# A minibinder on the helix and neighbouring strand of a DUF1902 protein

The surface this binder covers is one face of a helix, where leucine and alanine lie among charged side chains, together with an acidic strand and loop alongside it and the tip of the N terminus. It belongs to a DUF1902 domain-containing protein from Devosiaceae, and the sequence here may be just one domain of it.

Target sequence: MSHFRTFTGDEPAGTIIVRLVSGEDGPRAFIRQVSDPSDEAEESIEQSEQLAVEEALALARNKAANIEGGAEIVIDLGPEAEWDERWGRLA

Starting binder, 86 residues: GLSLKEKIERVMEIIEKLADKFDVEKVDIDVDDEYNLVLFEIEVLVENYDELREFIRQLRGLGVVAIIQITKKGDIYIHIIYFFVR

Backbone model:
């Protein structure tokens, strides 16, 4: 079972943030990564459809695993979004 | 409907066909057993967006195209396409 923590707004560079929103057909999610201003590579321009929550979480885990040293995944709950414990534990 | 294995095989056939037309730098497949889905990551060098649009259209016929990221390394633009199969 995956464990995630809640977004605080002070996340270090490299942190992967999954923002949950309440969509017309149920919960949806966006994924982004906190920029590292010292990185020579320019940051990607995210052009995405809203994801199902499990798709966003799977992508976040994949991105975190591909970062040297690993990266933390944090959850940013939108105003009307609710966490579903089937997705894992949120602290 | 198609099994997950059959869906993956169909996706691979489309990717292989399109790799003959595009400069595909990477194809990565990640199975997520917790959420019961397969994630594809494809990195492409794109100089013609009409061709990329056609590529995306074919992938959408098989599943959801979730994210297109554009990463610039020096003077090169790399398009990273993620999509999911379940």
């Amino acid at each position: 079972m995956s464990h995630f923590r809640t977004f605080t707004g002070d996340e270090p560079a490299g942190t992967i943030i999954v923002r949950l929103v309440s969509g017309e057909d149920g919960p949806r999610a966006f994924i982004r990564q906190v920029s590292d201003p010292s990185d020579e590579a320019e940051e990607s321009i995210e052009q995405s459809e809203q994801l199902a929550v499990e798709e966003a979480l799977a992508l976040a885990r994949n991105k975190a695993a591909n970062i040297e040293g690993g990266a933390e995944i944090v959850i940013d709950l939108g105003p009307e979004a609710e966490w579903d414990e089937r997705w894992g534990r949120l602290a | 409907g198609l099994s997950l294995k059959e869906k993956i095989e169909r996706v691979m056939e489309i990717i292989e066909k399109l790799a003959d037309k595009f400069d595909v730098e990477k194809v990565d497949i990640d199975v997520d057993d917790e959420y019961n889905l397969v994630l594809f990551e494809i990195e492409v060098l794109v100089e013609n967006y009409d061709e990329l649009r056609e590529f995306i259209r074919q992938l959408r016929g098989l599943g959801v195209v979730a994210i297109i990221q554009i990463t610039k390394k020096g003077d090169i633009y790399i398009h990273i396409i993620y999509f999911f199969v379940r």

The binder lays a sheet across the target helix. Binder Leu37, Leu39, Tyr82 and Phe84 cover the stretch from target Glu55 to Lys63, while a loop carrying binder Glu34 and Tyr35 reaches target Ser2, Arg61 and Trp87. The binder's third strand runs beside the acidic segment.

Every statement about binding here comes from a computed assessment of a modelled structure, and nothing is measured. Each step starts from the current lead, the best design up to that point.

## The loop beside the target's N terminus

Step 1 is E34N. Binder Glu34 rests against target Met1, Ser2 and Arg61, hydrogen bonding to the serine and forming a salt bridge with the arginine. The variant is predicted to bind far worse. Asn34 keeps only a hydrogen bond to target Ser2, probably because a shorter, neutral side chain lacks the reach and charge to hold the arginine. The starting design remains the lead.

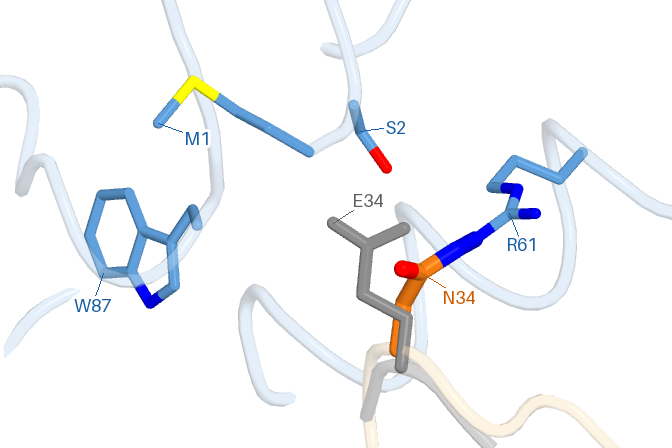
E34N with target Met1, Ser2, Arg61 and Trp87, showing the old side chain in gray, the new one in orange and target residues in blue. Only one of the repeated predictions is pictured each time, with dashes for its possible hydrogen bonds; the discussion ignores those that don't recur across predictions.

## Across the binder's sheet

Step 2 makes I70V in the third strand, where binder Ile70 only grazes target Glu43 and Ser44. Predicted binding is improved. Val70 forms a main-chain hydrogen bond with target Ser44, and binder Leu37 gains contact with target Glu54, although some contacts elsewhere lapse. Valine suits a strand as isoleucine does, and its smaller size may let the backbones approach. I70V is carried forward.

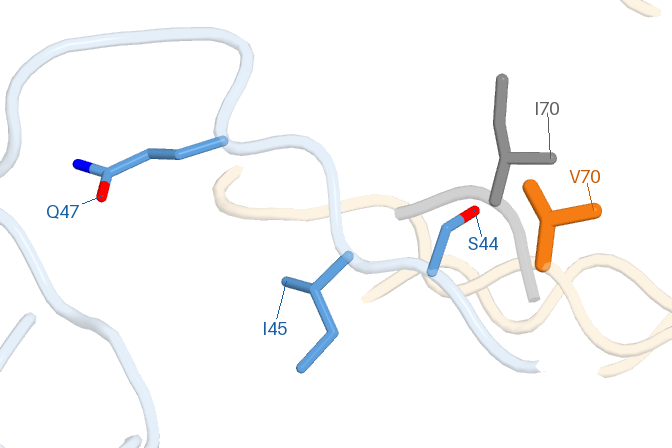
I70V beside target Ser44, Ile45 and Gln47.

Step 3 combines E41D and F84E. Binder Glu41, in the second strand, has no lasting target contact, whereas Phe84, in the fourth, lies on target Glu55, Ala58 and Leu59. Together they are predicted to be strongly deleterious. The binder shifts, and its Asp41 finds a salt bridge with target Lys63 while its Glu84 holds nothing steadily. Putting a carboxylate over a nonpolar patch edged by glutamate is the likelier problem, though this step cannot separate the replacements.

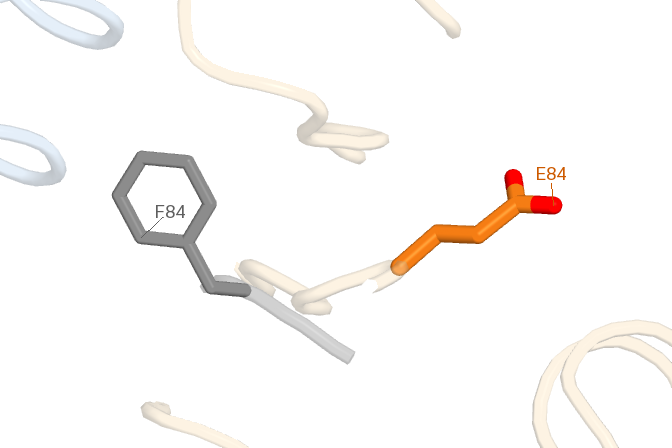
F84E, with the old binder laid onto the new pose and no target residue near enough to draw.

Step 4 pairs D30Y with T71H. Binder Asp30, in the first strand, hydrogen bonds to target Asn62, and binder Thr71, in the third, brushes target Glu42 and Glu43. This design is predicted to bind far better. Tyr30 packs against target Asn62, while His71 makes only glancing contact with target Glu40, Ala41 and Glu42. On the binder's second helix, Tyr49 now meets target Ile45 and Glu46, and binder Arg60 forms a salt bridge with that glutamate. The ring's broader surface and the newly engaged helix may both help, but neither replacement can take sole credit. Both join I70V in the current lead.

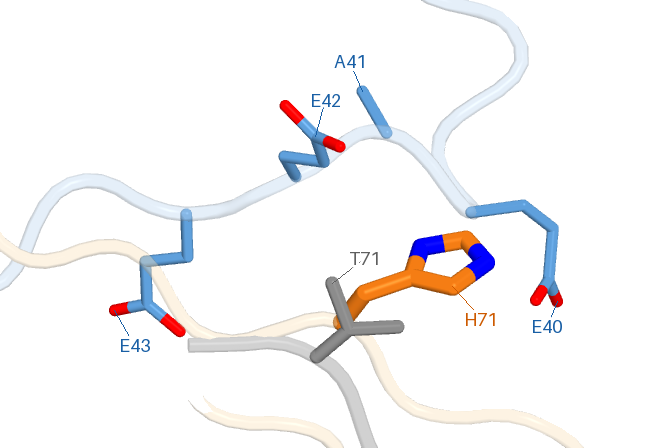
T71H near target Glu40, Ala41, Glu42 and Glu43.

Step 5 makes I67A and K72Y in the third strand. Binder Ile67 sits among target Ile31, Gln47 and Leu59, and binder Lys72 has no steady partner in the current lead. Predicted binding is greatly reduced. Ala67 just skims target Gln47 and Ser48, and Tyr72 leans on target Glu42. The lost nonpolar packing plausibly outweighs the added contact at the rim, and neither replacement is kept.

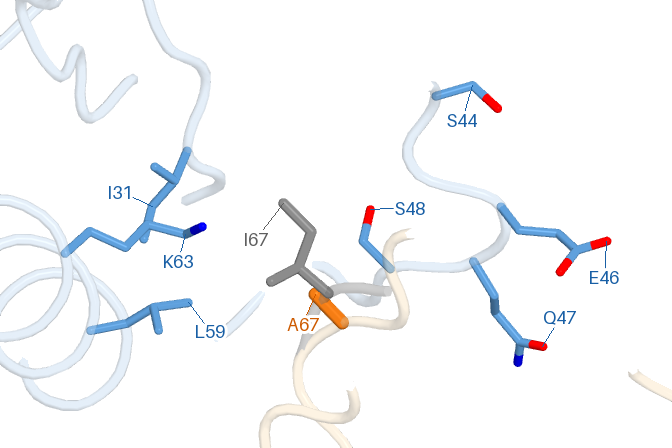
I67A among target residues including Ile31, Gln47, Ser48 and Leu59.

Step 6, Y30N, replaces the binder ring that lies against target Asn62. The result is predicted to bind much worse. Asn30 hardly reaches that residue, and binder Gln69 loses its hydrogen bond to target Ser44. Since binder His71 is still present, this suggests that Tyr30 matters in its own right, perhaps by covering surface that neither aspartate nor asparagine can.

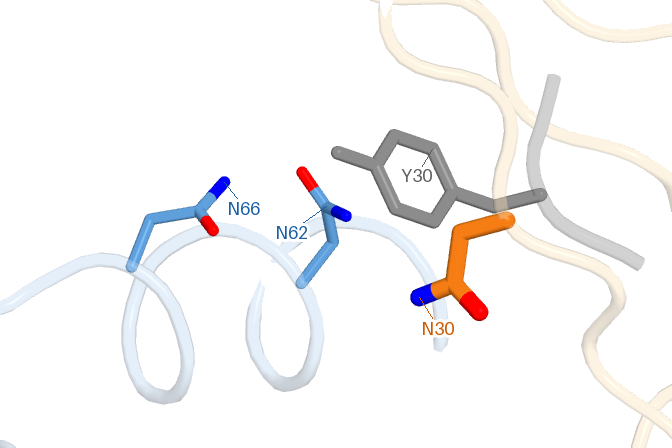
Y30N opposite target Asn62 and Asn66.

## The target's glutamates

Step 7 is R86W at the binder's C terminus, where the arginine forms a salt bridge with target Glu55 and a hydrogen bond to the backbone of target Gln50. The replacement is predicted to be highly deleterious. Trp86 rests on target Glu55, but those polar links are gone, as is the second helix's hold on target Ile45 and Glu46. Bulk seems a poor substitute for a complementary charge, and binder Arg86 stays.

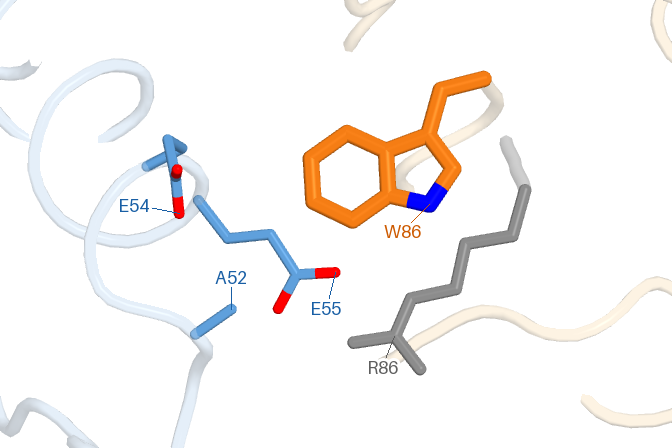
R86W with target Ala52, Glu54 and Glu55, the old binder laid onto the new pose.

Step 8 brings Y49R and Q69E. Binder Tyr49 touches target Ile45 and hydrogen bonds to Glu46. Binder Gln69 lies along target Glu42 to Ser44, hydrogen bonding to Ser44 and Lys63. Predicted binding falls sharply, so the lead stands. Arg49 only brushes target Gln47, and Glu69 gains a salt bridge with target Lys63 but sits close to the like charge of target Glu42. Binder Ile68 also loses its backbone bond to target Ile45. Repulsion, loss of the ring's packing, or both could be responsible.

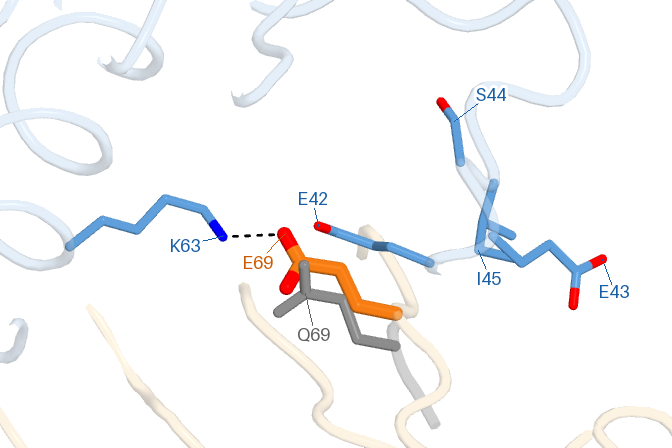
Q69E beside target Glu42, Glu43, Ser44, Ile45 and Lys63.

## The face of the target helix

Step 9 tries F84K alone. In the current lead, binder Phe84 covers target Leu51, Glu55, Ala58 and Leu59. The lysine variant is predicted to bind far worse. It cannot be placed reliably on the target, so there are no new contacts to interpret. With glutamate also faring badly here, this largely nonpolar patch appears to favor the ring over a charge of either sign.

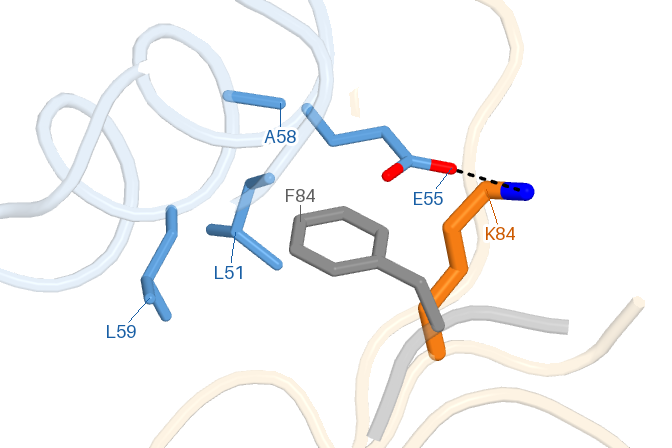
F84K with target Leu51, Glu55, Ala58 and Leu59.

Step 10 changes the binder loop with E34F and Y35H. Glu34 bonds to target Ser2 and Arg61, while Tyr35 nestles among target Glu54, Leu57, Ala58, Arg61 and Trp87 and hydrogen bonds to the tryptophan's backbone. Predicted binding is severely reduced, and the pair is dropped. The modelled arrangement is too uncertain to read. Removing a salt bridge while shrinking a well-surrounded ring may unseat the loop, but each replacement's share is unknown.

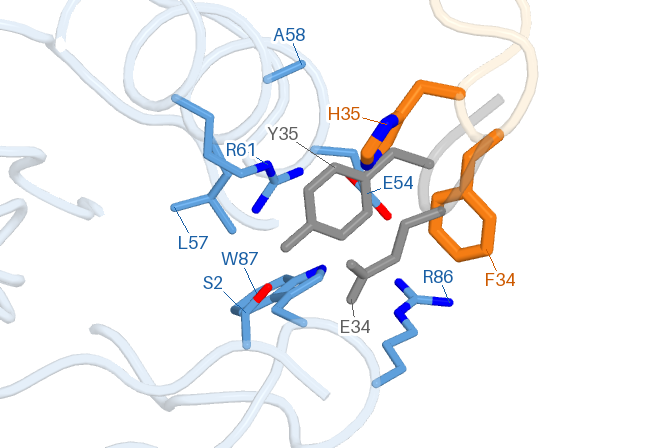
Y35H and E34F with target residues including Ser2, Glu54, Leu57, Ala58, Arg61 and Trp87.

## Along the paired strands

Step 11 couples I68V with F84I. Binder Ile68 both packs and pairs its backbone with target Ile45 and Glu46, and binder Phe84 covers the patch around target Leu59. The design is predicted to bind worse. Val68 loses the pairing and merely grazes target Ser44, while Ile84 retains only target Glu55. Both new residues are hydrophobic, which suggests that size and shape also count at one or both sites.

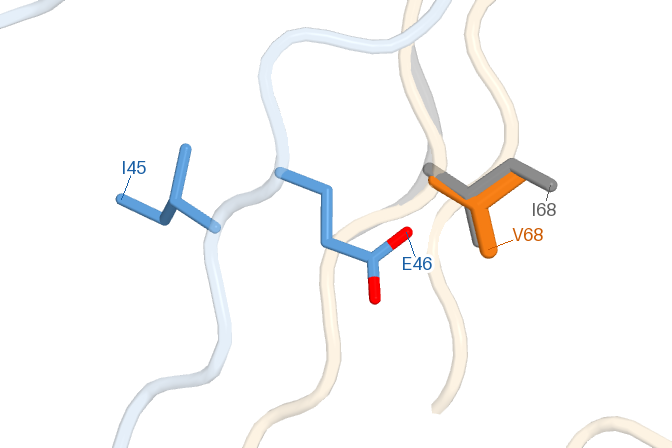
I68V next to target Ile45 and Glu46.

Step 12 introduces R60Y and I67Y. Binder Arg60 pairs with target Glu46, and binder Ile67 contacts target Ile31, Gln47 and Leu59. The combination is predicted to be strongly deleterious. Tyr60 finds no stable partner. Tyr67 reaches target Ile31, Ile45, Leu59 and Lys63, but neighbouring binder Ile68 loses its backbone bond to target Ile45. The larger ring may disturb the strand pairing, although the missing salt bridge could be explanation enough.

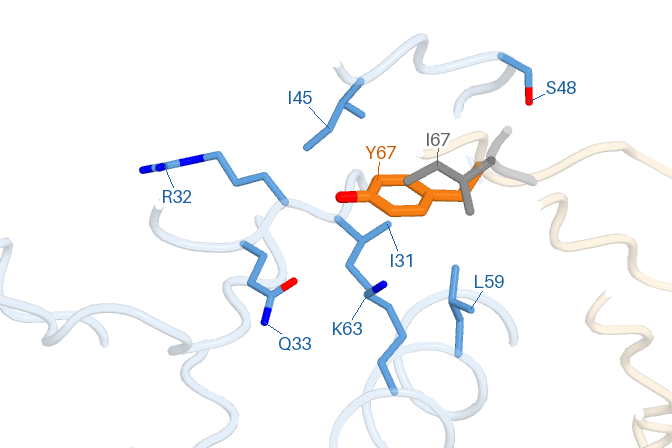
I67Y among target residues including Ile31, Ile45, Leu59 and Lys63.

Step 13, R60W, changes only the binder arginine that pairs with target Glu46. Predicted binding is much reduced. Trp60 makes no persistent contact, and binder Gln69 lets go of target Ser44. Neither aromatic tried here engages the target, so the position probably calls for a long, positively charged side chain.

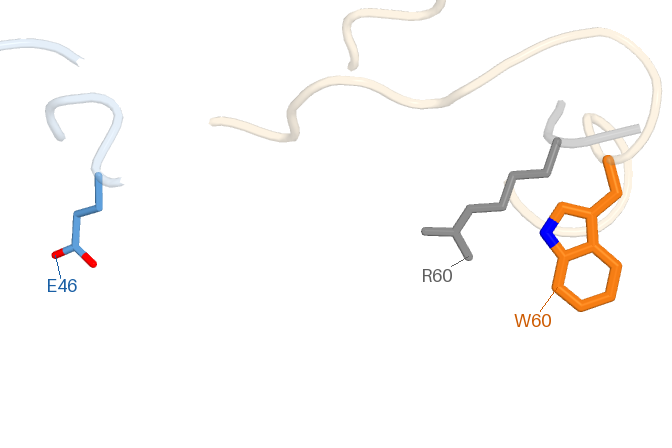
R60W with target Glu46.

Step 14 is H71I, where binder His71 lightly touches target Glu40, Ala41 and Glu42. The variant is predicted to bind far worse. Ile71 is similarly peripheral, and binder Val70 and Lys72 gain backbone bonds to target Ser44 and Glu42, while binder Tyr49 and Arg60 lose target Glu46. The contacts of position 71 itself do not explain the drop; an indirect effect on how the strands align is possible.

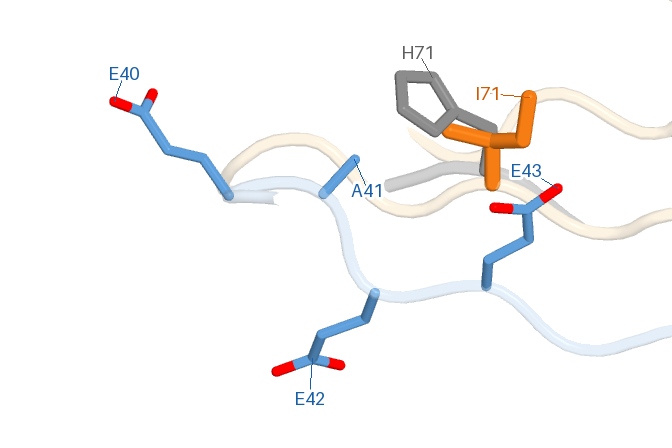
H71I near target Glu40, Ala41, Glu42 and Glu43.

Step 15 joins I67S and R86Q. Binder Ile67 fits against target Ile31, Gln47 and Leu59, and binder Arg86 holds target Glu55 and the Gln50 backbone. A large loss of binding is predicted. Ser67 contacts target Ser48 instead, Gln86 offers target Glu55 a neutral hydrogen bond, and binder Arg60 switches from target Glu46 to Glu49. Lost hydrophobic packing and lost charge pairing may both contribute. The current lead is unchanged.

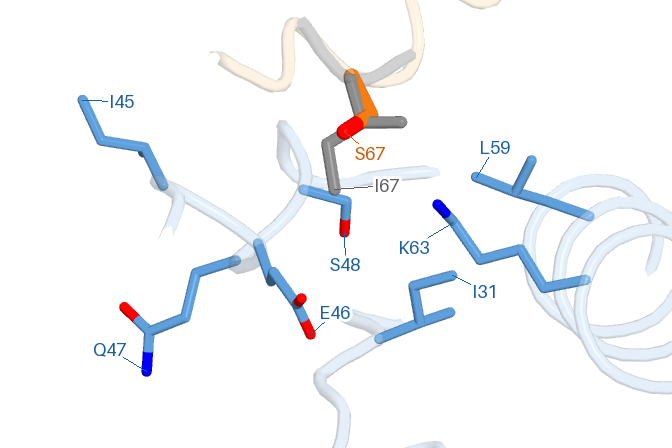
I67S with target residues including Ile31, Gln47, Ser48 and Leu59.

## The flanks and centre of the site

Step 16 makes Y35I, replacing the binder tyrosine that lies between the target helix and target Trp87. This is predicted to be highly deleterious. Ile35 touches only target Glu54, the binder moves, and its Glu34 loses the hydrogen bonds to target Ser2. Isoleucine, like histidine earlier, lacks tyrosine's reach and hydroxyl, which probably help seat the whole loop.

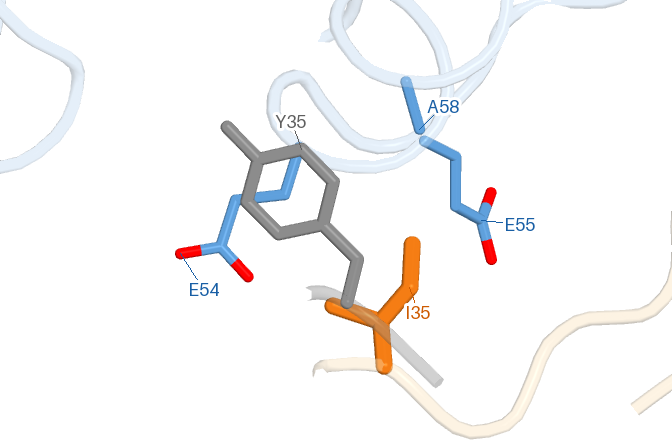
Y35I with target Glu54, Glu55 and Ala58, the old binder laid onto the new pose.

Step 17 puts V65T and I68N into the third strand. Binder Val65 scarcely meets target Ser48, whereas binder Ile68 is paired with target Ile45 and Glu46. Predicted binding is greatly reduced. The binder settles differently, with Thr65 hydrogen bonding to target Glu55 and Asn68 disengaged. As with valine at position 68, the pairing disappears, hinting that isoleucine's packing supports the backbone bonds, though neither replacement there is tried alone.

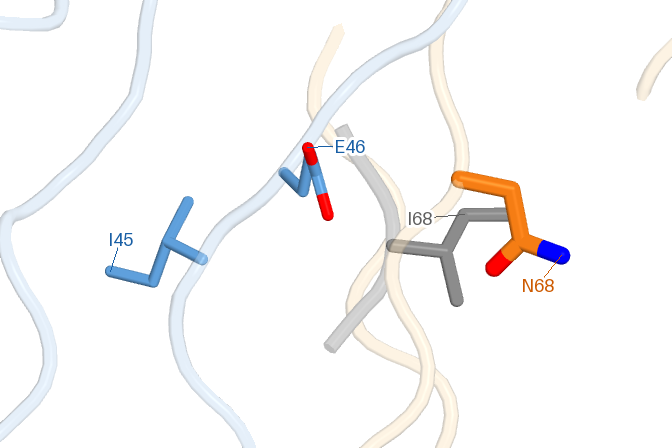
I68N beside target Ile45 and Glu46.

Step 18 is L39R in the second strand, where binder Leu39 rests on target Asn62. The variant is predicted to bind much worse, and no dependable placement emerges. A long, charged side chain may be hard to accommodate between sheet and helix, particularly near target Arg61 and Lys63.

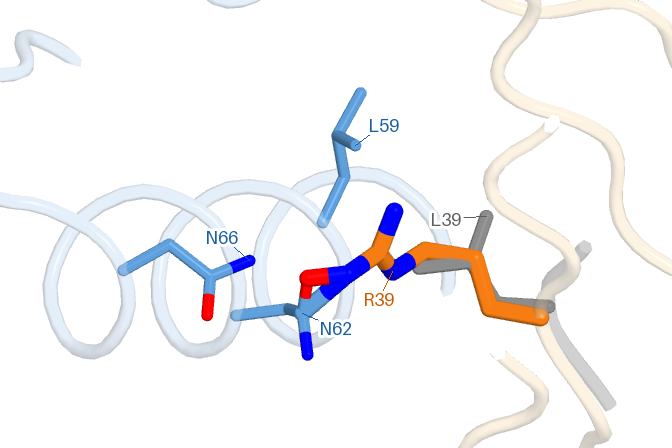
L39R with target Leu59, Asn62 and Asn66.

## The whole interface

The best design is the lead from step 4, carrying D30Y, I70V and T71H. It is predicted to bind far better than the start, and its interface is modelled with confidence.

Final binder: GLSLKEKIERVMEIIEKLADKFDVEKVDIYVDDEYNLVLFEIEVLVENYDELREFIRQLRGLGVVAIIQVHKKGDIYIHIIYFFVR

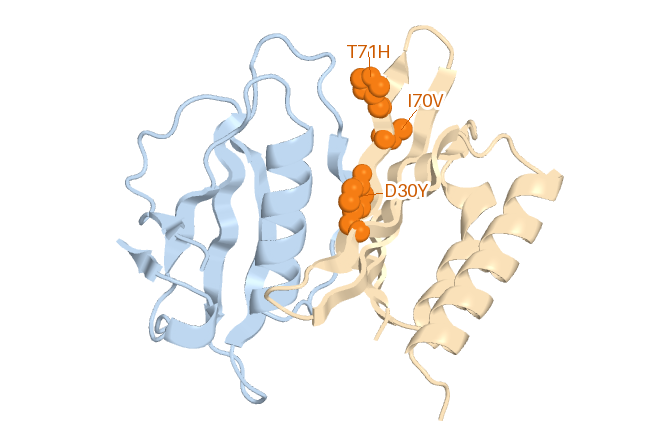
The final complex, with the target in pale blue, the binder in pale orange and the side chains that differ from the start as orange spheres.

Over the target helix, the predictions favor aromatic and nonpolar side chains: binder Phe84 on the patch around target Leu59, binder Tyr30 and Leu39 against target Asn62, and binder Tyr35 reaching target Trp87. Around these they favor complementary charges, with binder Glu34 facing target Arg61, and binder Arg60 and Arg86 facing target Glu46 and Glu55 respectively.

Along the acidic segment, the favored design pairs backbones through binder Ala66, Ile68 and Val70, and has histidine at position 71. It also keeps a medium-sized hydrophobe at binder position 67, neutral Gln69 and aromatic Tyr49, though the evidence for these and for Ile68 comes from combined replacements.

The predictions argue against placing charges at binder positions 39 or 84, shrinking the rings at 30 or 35, and trading the salt-bridging arginines for aromatics. They also disfavor gaining a local contact at the cost of the strand pairing or the second helix's grip on target Ile45 and Glu46.